Q: The target is an LLM class flavin-dependent oxidoreductase from Actinomycetes.

Target sequence: MRVGVVILPAACWSEAAAAWRTADELGFAHAWTYDHLAWRDLLDHRWYAAVPTLAAAAVTTRRIGLGTLVTSPNFRHPVPLVKEALTLNDLSGGRFTLGIGSGAGGPDATVLGRPEPGPAERAERFSEFTELTDRLLREPRVDFTGRHFHARAARTDPASGPGRALPLAVAAGGPAGMRVAARHGDIWVSNGSSPQPGLIAPSVTPDLAARQVRRLEEICGELGRPPGSLRRLVLDSNRTNPPLASVDAFVEAAGRYQETGFTDLVVPFPRQEPPYAGDLTVLERIASDVLPGLQEGPRDAPPPAQRRAP

Starting minibinder: GDMEKIKELKKELEEVLDEMEEVIQKLRDDPDYESEASKKNYKRLEELVKREWEIRAQLKKLYKKNGLPDSP

Co-folded model of the target and the binder:
């Protein structure tokens, strides 16, 4: 099982760079950041933009995978987003994954002056956003006419020639979103985000995640998605029972996620203050004592060269 | 006995998970997170997560006490 960290972009780069380097040097498989214009949990705190942060991380790190976990249609259009993602993939030497989700309600949904969409509109926007994103990752030039998103002769590949796909991670907690993930994603992300704006609630646990996996398997079967072609990533940002409370807590959580069929586990990189306040020495002990046995199995091998063809 | 307790806890765990899914769906369907319904459902979700953890802790102790694997 691959293990990664999510690093909040809540500090200037001179302070933040150490966390990205540490994750890389410790041998974590990937490091991620949240993409928000206004994250509810830290509205009046410093919060840096995801794309510039990941560009700095790309040139600061050597081996670790990098990505968004996640961005959304709340304040992004697929065309400029894919252009930036392909550039980050180039800057990182092919280490970038684009993580997308439907977007939470609240500040990110409304900060640009749009009314907050209802649940049905949010699902329609996300389905269309994902379809256009997927095409832009496969094709050097895209025309698209939808209800919500449009593209006219869009050219997102920074080089002349066939576009190269990068991995697309699709966050989904319910059946409609899981169908989107099964159709378009390389990675399904268990939706651990709060169902309401304002706080990240503990809406994903190992037992609840197991129920989600069963639903995803049924949906993949209905759609003819080949077994094992879709990676399963859980973000466990639980603040009530955090996986990094101790080495033993991590081993317990990781074991249960692995038994459930998750291929990837992401936990918050320890901060000195809430949210995700924690002990860096616990993370270091996990990296030295647990990760070598956990990441060296057949399930932790690099994904097969079965990338989505253009 | 311990085996009957295990059976009861596993049944309660399934009920807790059923209610968690219902409460999560109610929270997703209500865009007004400051409504009294949303506040009540959010508090209920926190209670359910705590109860799930308690049930798991009790099951782990009973499995160890009875020489059972942690994931029967």
């Amino acid at each position: 099982m691959r293990v990664g960290v999510v690093i909040l972009p809540a500090a200037c780069w001179s302070e933040a760079a150490a966390a990205w380097r540490t994750a890389d040097e410790l041998g974590f498989a990937h490091a991620w950041t949240y993409d928000h214009l206004a994250w509810r949990d830290l509205l009046d705190h410093r919060w840096y933009a995801a794309v510039p942060t990941l560009a700095a991380a790309a040139v600061t790190t050597r081996r670790i995978g990098l990505g968004t976990l996640v961005t959304s249609p709340n304040f992004r259009h697929p065309v400029p987003l894919v252009k930036e993602a392909l550039t980050l993939n180039d800057l990182s030497g092919g280490r970038f994954t684009l993580g997308i989700g439907s977007g939470a309600g609240g500040p990110d949904a409304t900060v640009l002056g749009r009314p907050e969409p209802g649940p049905a509109e949010r699902a329609e926007r996300f389905s269309e956003f994902t379809e256009l994103t997927d095409r832009l990752l496969r094709e050097p030039r895209v025309d698209f006419t939808g209800r919500h998103f449009h593209a006219r002769a869009a050219r997102t590949d920074p080089a002349s020639g066939p576009g190269r796909a990068l991995p697309l991670a699709v966050a989904a907690g319910g059946p409609a979103g899981m169908r989107v993930a099964a159709r378009h994603g390389d990675i399904w992300v268990s939706n651990g985000s709060s169902p309401q704006p304002g706080l990240i609630a503990p809406s994903v646990t190992p037992d609840l995640a197991a129920r989600q996996v069963r639903r995803l398997e049924e949906i993949c079967g209905e759609l003819g998605r080949p077994p094992g072609s879709l990676r399963r990533l859980v973000l466990d940002s639980n603040r009530t029972n955090p996986p990094l409370a101790s080495v033993d807590a991590f081993v317990e959580a990781a074991g249960r996620y692995q038994e459930t069929g998750f291929t990837d586990l992401v936990v918050p990189f320890p901060r000195q203050e809430p949210p995700y306040a924690g002990d860096l020495t616990v993370l270091e002990r996990i990296a030295s004592d647990v990760l070598p046995g956990l990441q060296e199995g057949p399930r932790d091998a690099p994904p097969p060269a079965q990338r989505r063809a253009p | 006995g311990d085996m009957e307790k295990i059976k009861e806890l596993k049944k309660e765990l399934e009920e807790v998970l059923d209610e968690m899914e219902e409460v999560i769906q109610k929270l997703r369907d209500d865009p007004d997170y400051e409504s009294e319904a949303s506040k009540k459902n959010y508090k209920r979700l926190e209670e359910l997560v705590k109860r799930e953890w308690e049930i798991r802790a009790q099951l782990k102790k009973l499995y160890k006490k009875n020489g059972l694997p942690d994931s029967p």

A: Every structure and every effect on binding described here is computed, not measured.

Q: What happens in the first step, with the binder mutations Met20Lys and Arg56Lys?

A: Met20, on the binder's first helix, only grazes the target's Thr205 and Leu208. Arg56, on the second helix, forms a salt bridge with target Asp207 but lies near the like-charged target Arg256. The variant is expected to be a weaker binder, so the starting design remains the running best. It cannot be placed reliably on the target, and the effects of the two lysines cannot be separated.

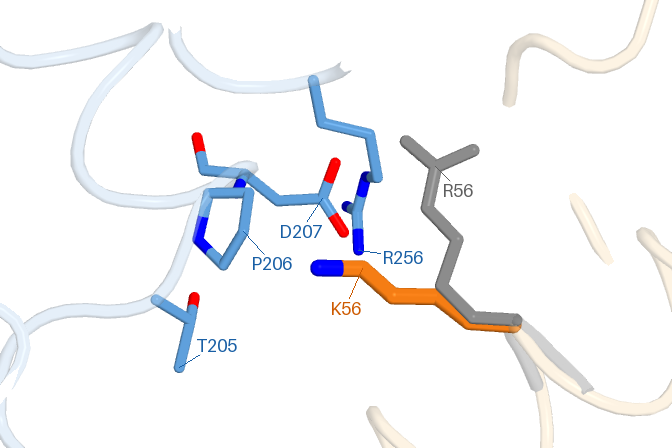
Arg56Lys is overlaid on the earlier design's pose, with the old side chain gray, the new one orange, and target Thr205, Pro206, Asp207 and Arg256 blue. Each close-up shows one of several predicted models, with close polar atoms joined by dashes; only those that persist from model to model count as bonds in the text.

Q: What about Leu27Phe?

A: Leu27, late in the first helix, rests against target Pro195 and Gln196 and makes a backbone hydrogen bond to the latter. The mutation is computed to be unfavorable and is dropped. The new contacts are uncertain, but a rigid aromatic ring may fit this target loop less well than leucine does.

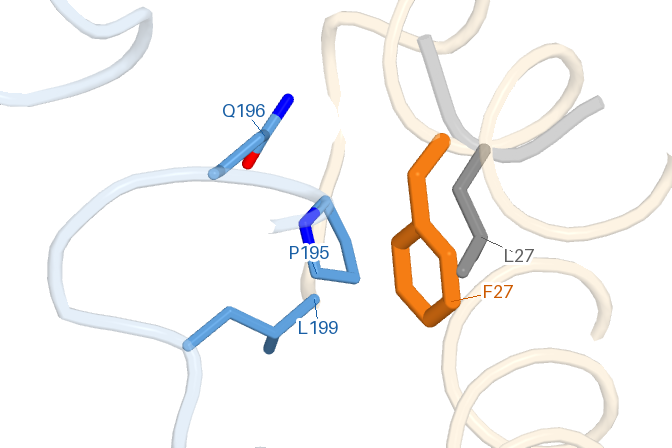
Leu27Phe is shown with target Pro195, Gln196 and Leu199.

Q: And the same exchange at another position, Leu17Phe?

A: Leu17, in the middle of the first helix, nestles against Asp207, Leu208 and Arg211 on a target helix. This variant is expected to be a weaker binder than the running best. No dependable arrangement of the complex emerges, though one possibility is that the ring is too bulky for the space between the helices.

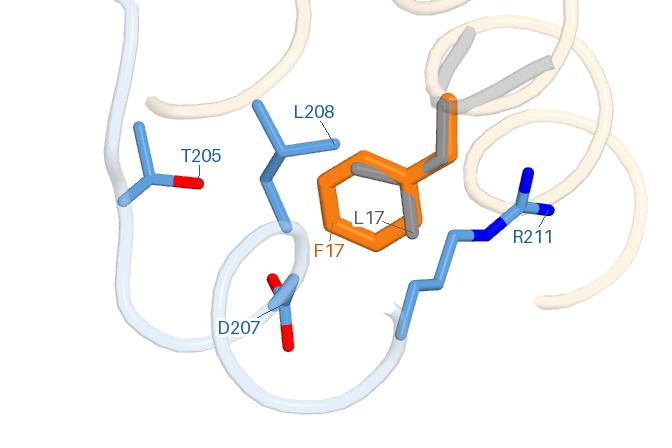
Leu17Phe is superimposed on the earlier pose beside target Asp207, Leu208 and Arg211.

Q: How does Lys60Phe fare?

A: Lys60, on the second helix, has no consistent contact with the target in the starting design. Even so, the change is computed to be unfavorable, and lysine stays. The variant's placement is unclear, and the contacts do not explain the result.

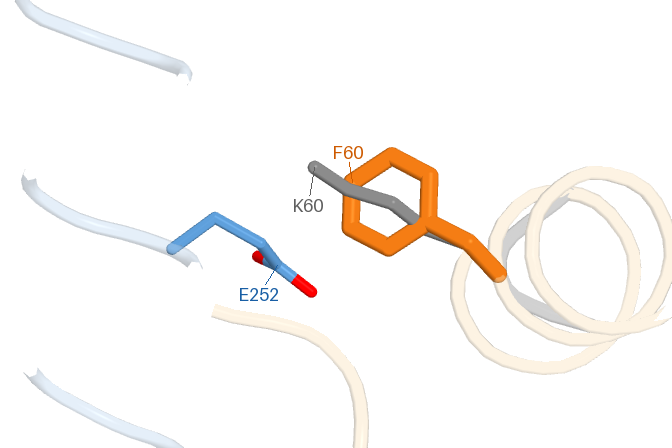
Lys60Phe is overlaid on the earlier pose near target Glu252.

Q: What comes of combining Leu17Tyr with Leu27Thr?

A: These replace the leucine that meets target Asp207, Leu208 and Arg211 and the one that meets target Pro195 and Gln196. The result is expected to be a weaker binder and is set aside. Its position on the target is unresolved. Both replacements are more polar and could disturb nonpolar packing, but neither can be singled out.

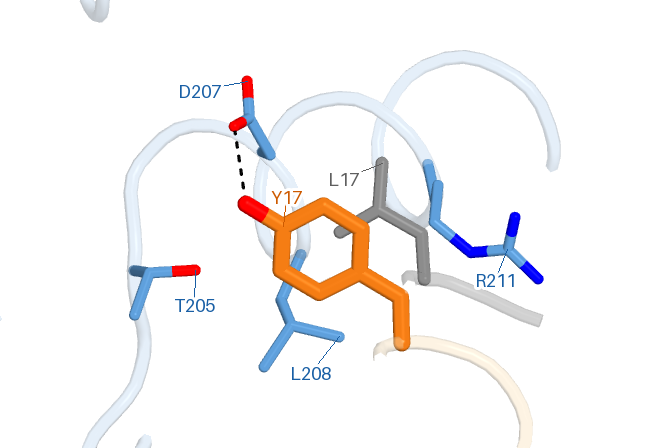
Leu17Tyr appears with target Thr205, Asp207, Leu208 and Arg211.

Q: What does Tyr33Phe do?

A: Tyr33, in the loop between the binder's helices, lies against target Gln196 and Pro197. Removing its hydroxyl is computed to be about neutral, so the running best is unchanged. Phe33 still touches target Gln196 but trades Pro197 for Arg40 and Gly106, while binder Glu34 gains a salt bridge with target Arg40. The hydroxyl seems dispensable, perhaps because one set of contacts compensates for the other.

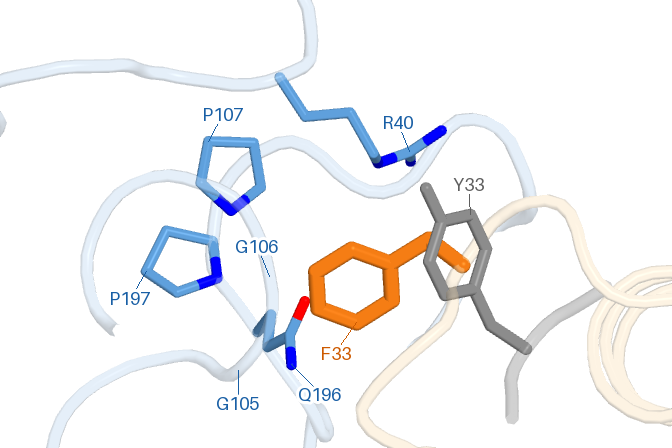
Tyr33Phe is shown among target Arg40, Gly106, Gln196 and Pro197.

Q: Suppose Leu17Tyr is paired with Lys50Tyr?

A: Leu17 sits against target Asp207, Leu208 and Arg211, whereas Lys50, on the binder's second helix, has no regular partner on the target. The pair is computed to be unfavorable and is not kept. There is no trustworthy picture of its contacts. Every variant with a ring at binder position 17 has lost ground, which suggests crowding, although only phenylalanine appears alone.

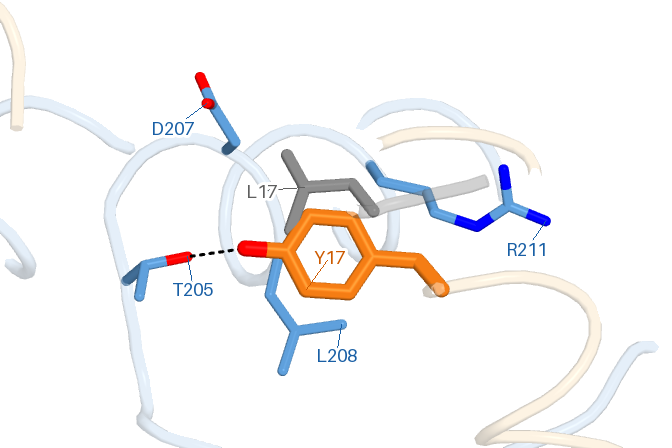
Leu17Tyr is drawn beside target Asp207, Leu208 and Arg211.

Q: What about Tyr33Glu together with Val49Asn?

A: The binder's Tyr33 contacts target Gln196 and Pro197, and its Val49, on the second helix, contacts target Pro202 and Thr205. This variant is expected to be a weaker binder, leaving the running best as it is. How it would dock is uncertain. Either polar replacement might be a poor match for the nonpolar face of a target proline.

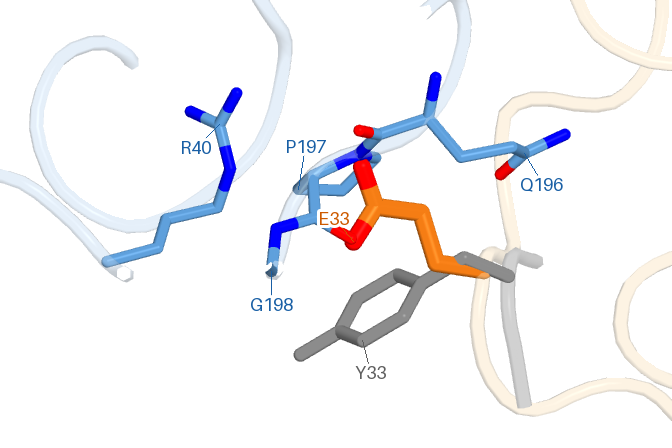
Tyr33Glu is placed on the earlier pose with target Arg40, Gln196, Pro197 and Gly198.

Q: How does Leu27Lys compare?

A: It puts a positive charge where leucine leans on target Pro195 and Gln196. The mutation is computed to be unfavorable, so leucine is retained. The complex is too uncertain to show new contacts, but a flexible, charged chain may cover the proline less effectively.

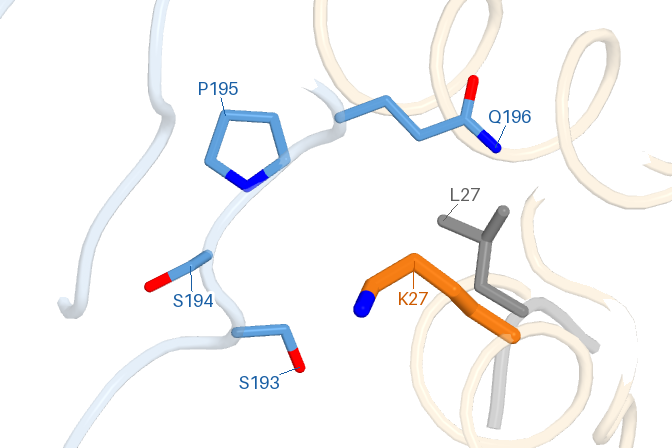
Leu27Lys is shown with target Ser193, Ser194, Pro195 and Gln196.

Q: And Glu14Tyr with Leu27Ser?

A: Glu14, on the first helix, makes a salt bridge with target Arg211, and Leu27 touches target Pro195 and Gln196. The double mutant is expected to be a weaker binder, and the starting design is still the running best. No reliable binding geometry is available. Tyrosine cannot supply the negative charge and serine offers little packing surface, so either could be responsible.

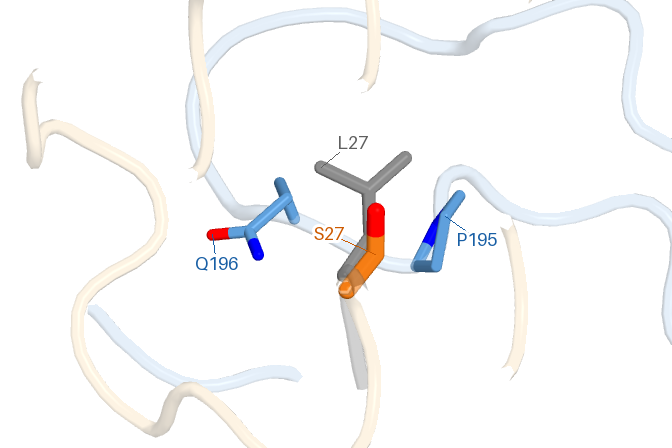
Leu27Ser is overlaid on the earlier pose next to target Pro195 and Gln196.

Q: What is the effect of Glu52Asp?

A: Glu52, on the second helix, hydrogen-bonds to target Thr205 and presses against both Thr205 and Asp207, bringing two negative charges close together. The variant is expected to be a much stronger binder and becomes the running best.

Asp52 has the same partners, including the nearby like charge, and binder Tyr42 loses its contact with target Leu199. The contacts therefore do not account for so large a gain. One guess is that a side chain shorter by one carbon holds the hydrogen bond with less strain or less loss of flexibility.

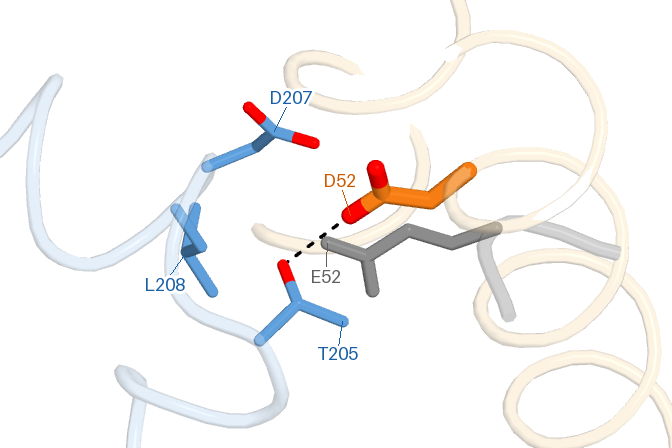
Glu52Asp appears with target Thr205, Asp207 and Leu208.

Q: With Asp52 carried forward, what does Trp53His do?

A: The neighboring Trp53 lies against target Pro206. This step is computed to be strongly unfavorable, and tryptophan stays. His53 touches target Asn241 instead, and binder Leu17 loses a backbone hydrogen bond to target Arg211. Tryptophan's broad ring system is a good partner for proline, and the smaller, more polar histidine probably cannot replace that surface.

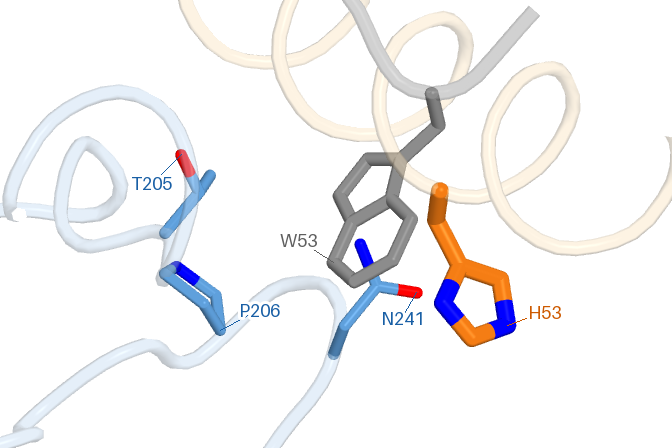
Trp53His is shown with target Thr205, Pro206 and Asn241.

Q: How about Asp29Tyr?

A: Asp29, at the end of the first helix, makes only glancing contact with target Pro119 and Arg122. The variant is expected to bind about as well as the running best and is not adopted. Tyr29 settles against target Pro119, and binder Tyr42 regains target Leu199, but binder Glu14 and Leu17 lose backbone hydrogen bonds to target Arg211. The gains and losses may cancel.

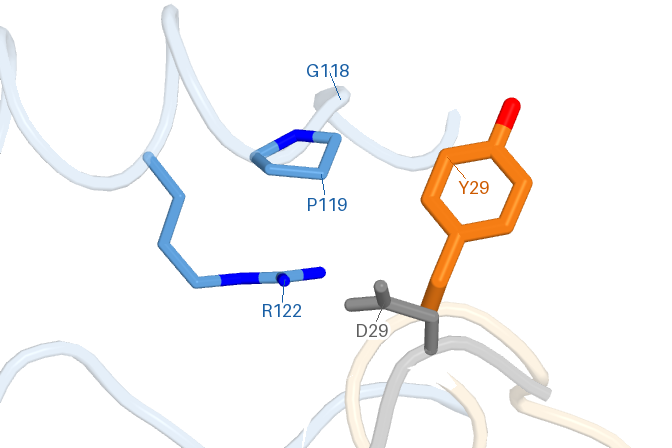
Asp29Tyr is drawn with target Gly118, Pro119 and Arg122.

Q: What happens with Arg28Asn and Arg56Tyr?

A: In the running best, Arg28 on the first helix just brushes target Arg122, while Arg56 pairs with target Asp207 and sits near target Arg256. Together the mutations are computed to be favorable, and both join Asp52 in the running best.

Asn28 remains only lightly in touch with target Arg122. Tyr56 gives up the salt bridge, hydrogen-bonds to target Glu252, and lies against both Glu252 and Arg256. Binder Leu17 loses its backbone hydrogen bond to target Arg211. Replacing repulsion between arginines with packing and a hydrogen bond is a plausible source of the gain, but no variant isolates either mutation.

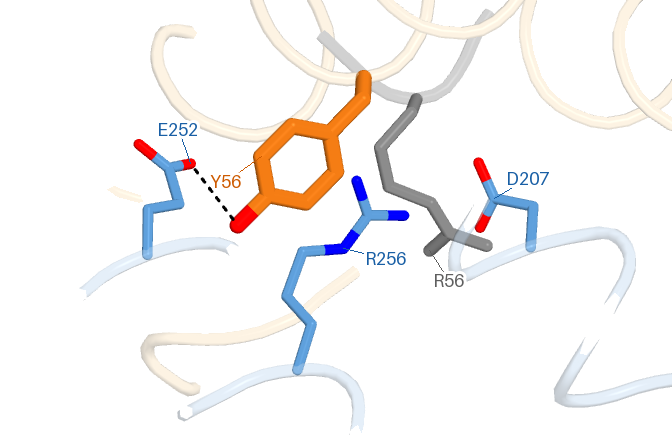
Arg56Tyr is shown with target Asp207, Glu252 and Arg256.

Q: Which design is best overall?

A: The one carrying Arg28Asn, Glu52Asp and Arg56Tyr. It is expected to be a much stronger binder than the starting design, and its interface is predicted with confidence.

Final sequence: GDMEKIKELKKELEEVLDEMEEVIQKLNDDPDYESEASKKNYKRLEELVKRDWEIYAQLKKLYKKNGLPDSP

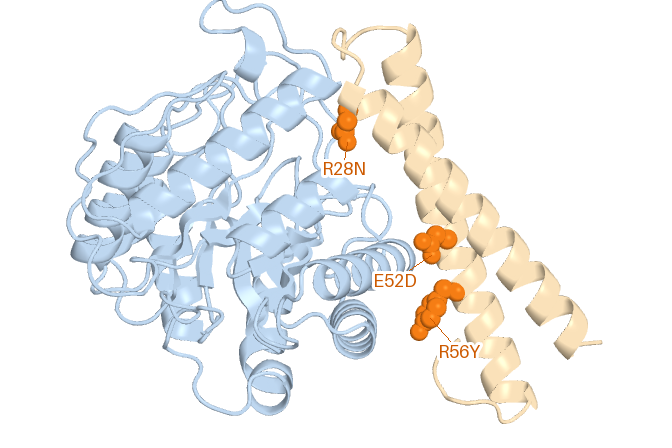
The whole final complex is shown with the target pale blue, the binder pale orange, and the side chains changed by Arg28Asn, Glu52Asp and Arg56Tyr as orange spheres.

Q: What does this target want from a binder?

A: The predictions favor a first helix that combines acidic and aliphatic side chains. The binder's Glu14, Asp18 and Glu21 form salt bridges with target Arg211, and Glu21 also reaches target Arg215. Binder Leu13, Leu17 and Met20 together cover target Asp207 and Leu208. In the connecting loop, either tyrosine or phenylalanine serves at position 33.

On the second helix, the clearest preferences are a short acid at 52, hydrogen-bonded to target Thr205, and tryptophan at 53, against target Pro206. Binder Tyr42 and Val49 line the target loop from Gly198 to Thr205. Tyrosine at 56, favored in company with Asn28, meets target Glu252 and Arg256. In the final model, binder Lys60 also forms a salt bridge with target Glu252, and binder Ser71 hydrogen-bonds to target Glu259.

The predictions argue against aromatic rings at binder position 17, histidine at 53 and phenylalanine at 60. They also favor keeping Leu27, even though it is not among the final design's main contacts. Lysine at 20 or 56, tyrosine at 14 or 50, glutamate at 33 and asparagine at 49 deserve caution, but each is computed to be unfavorable only as part of a pair.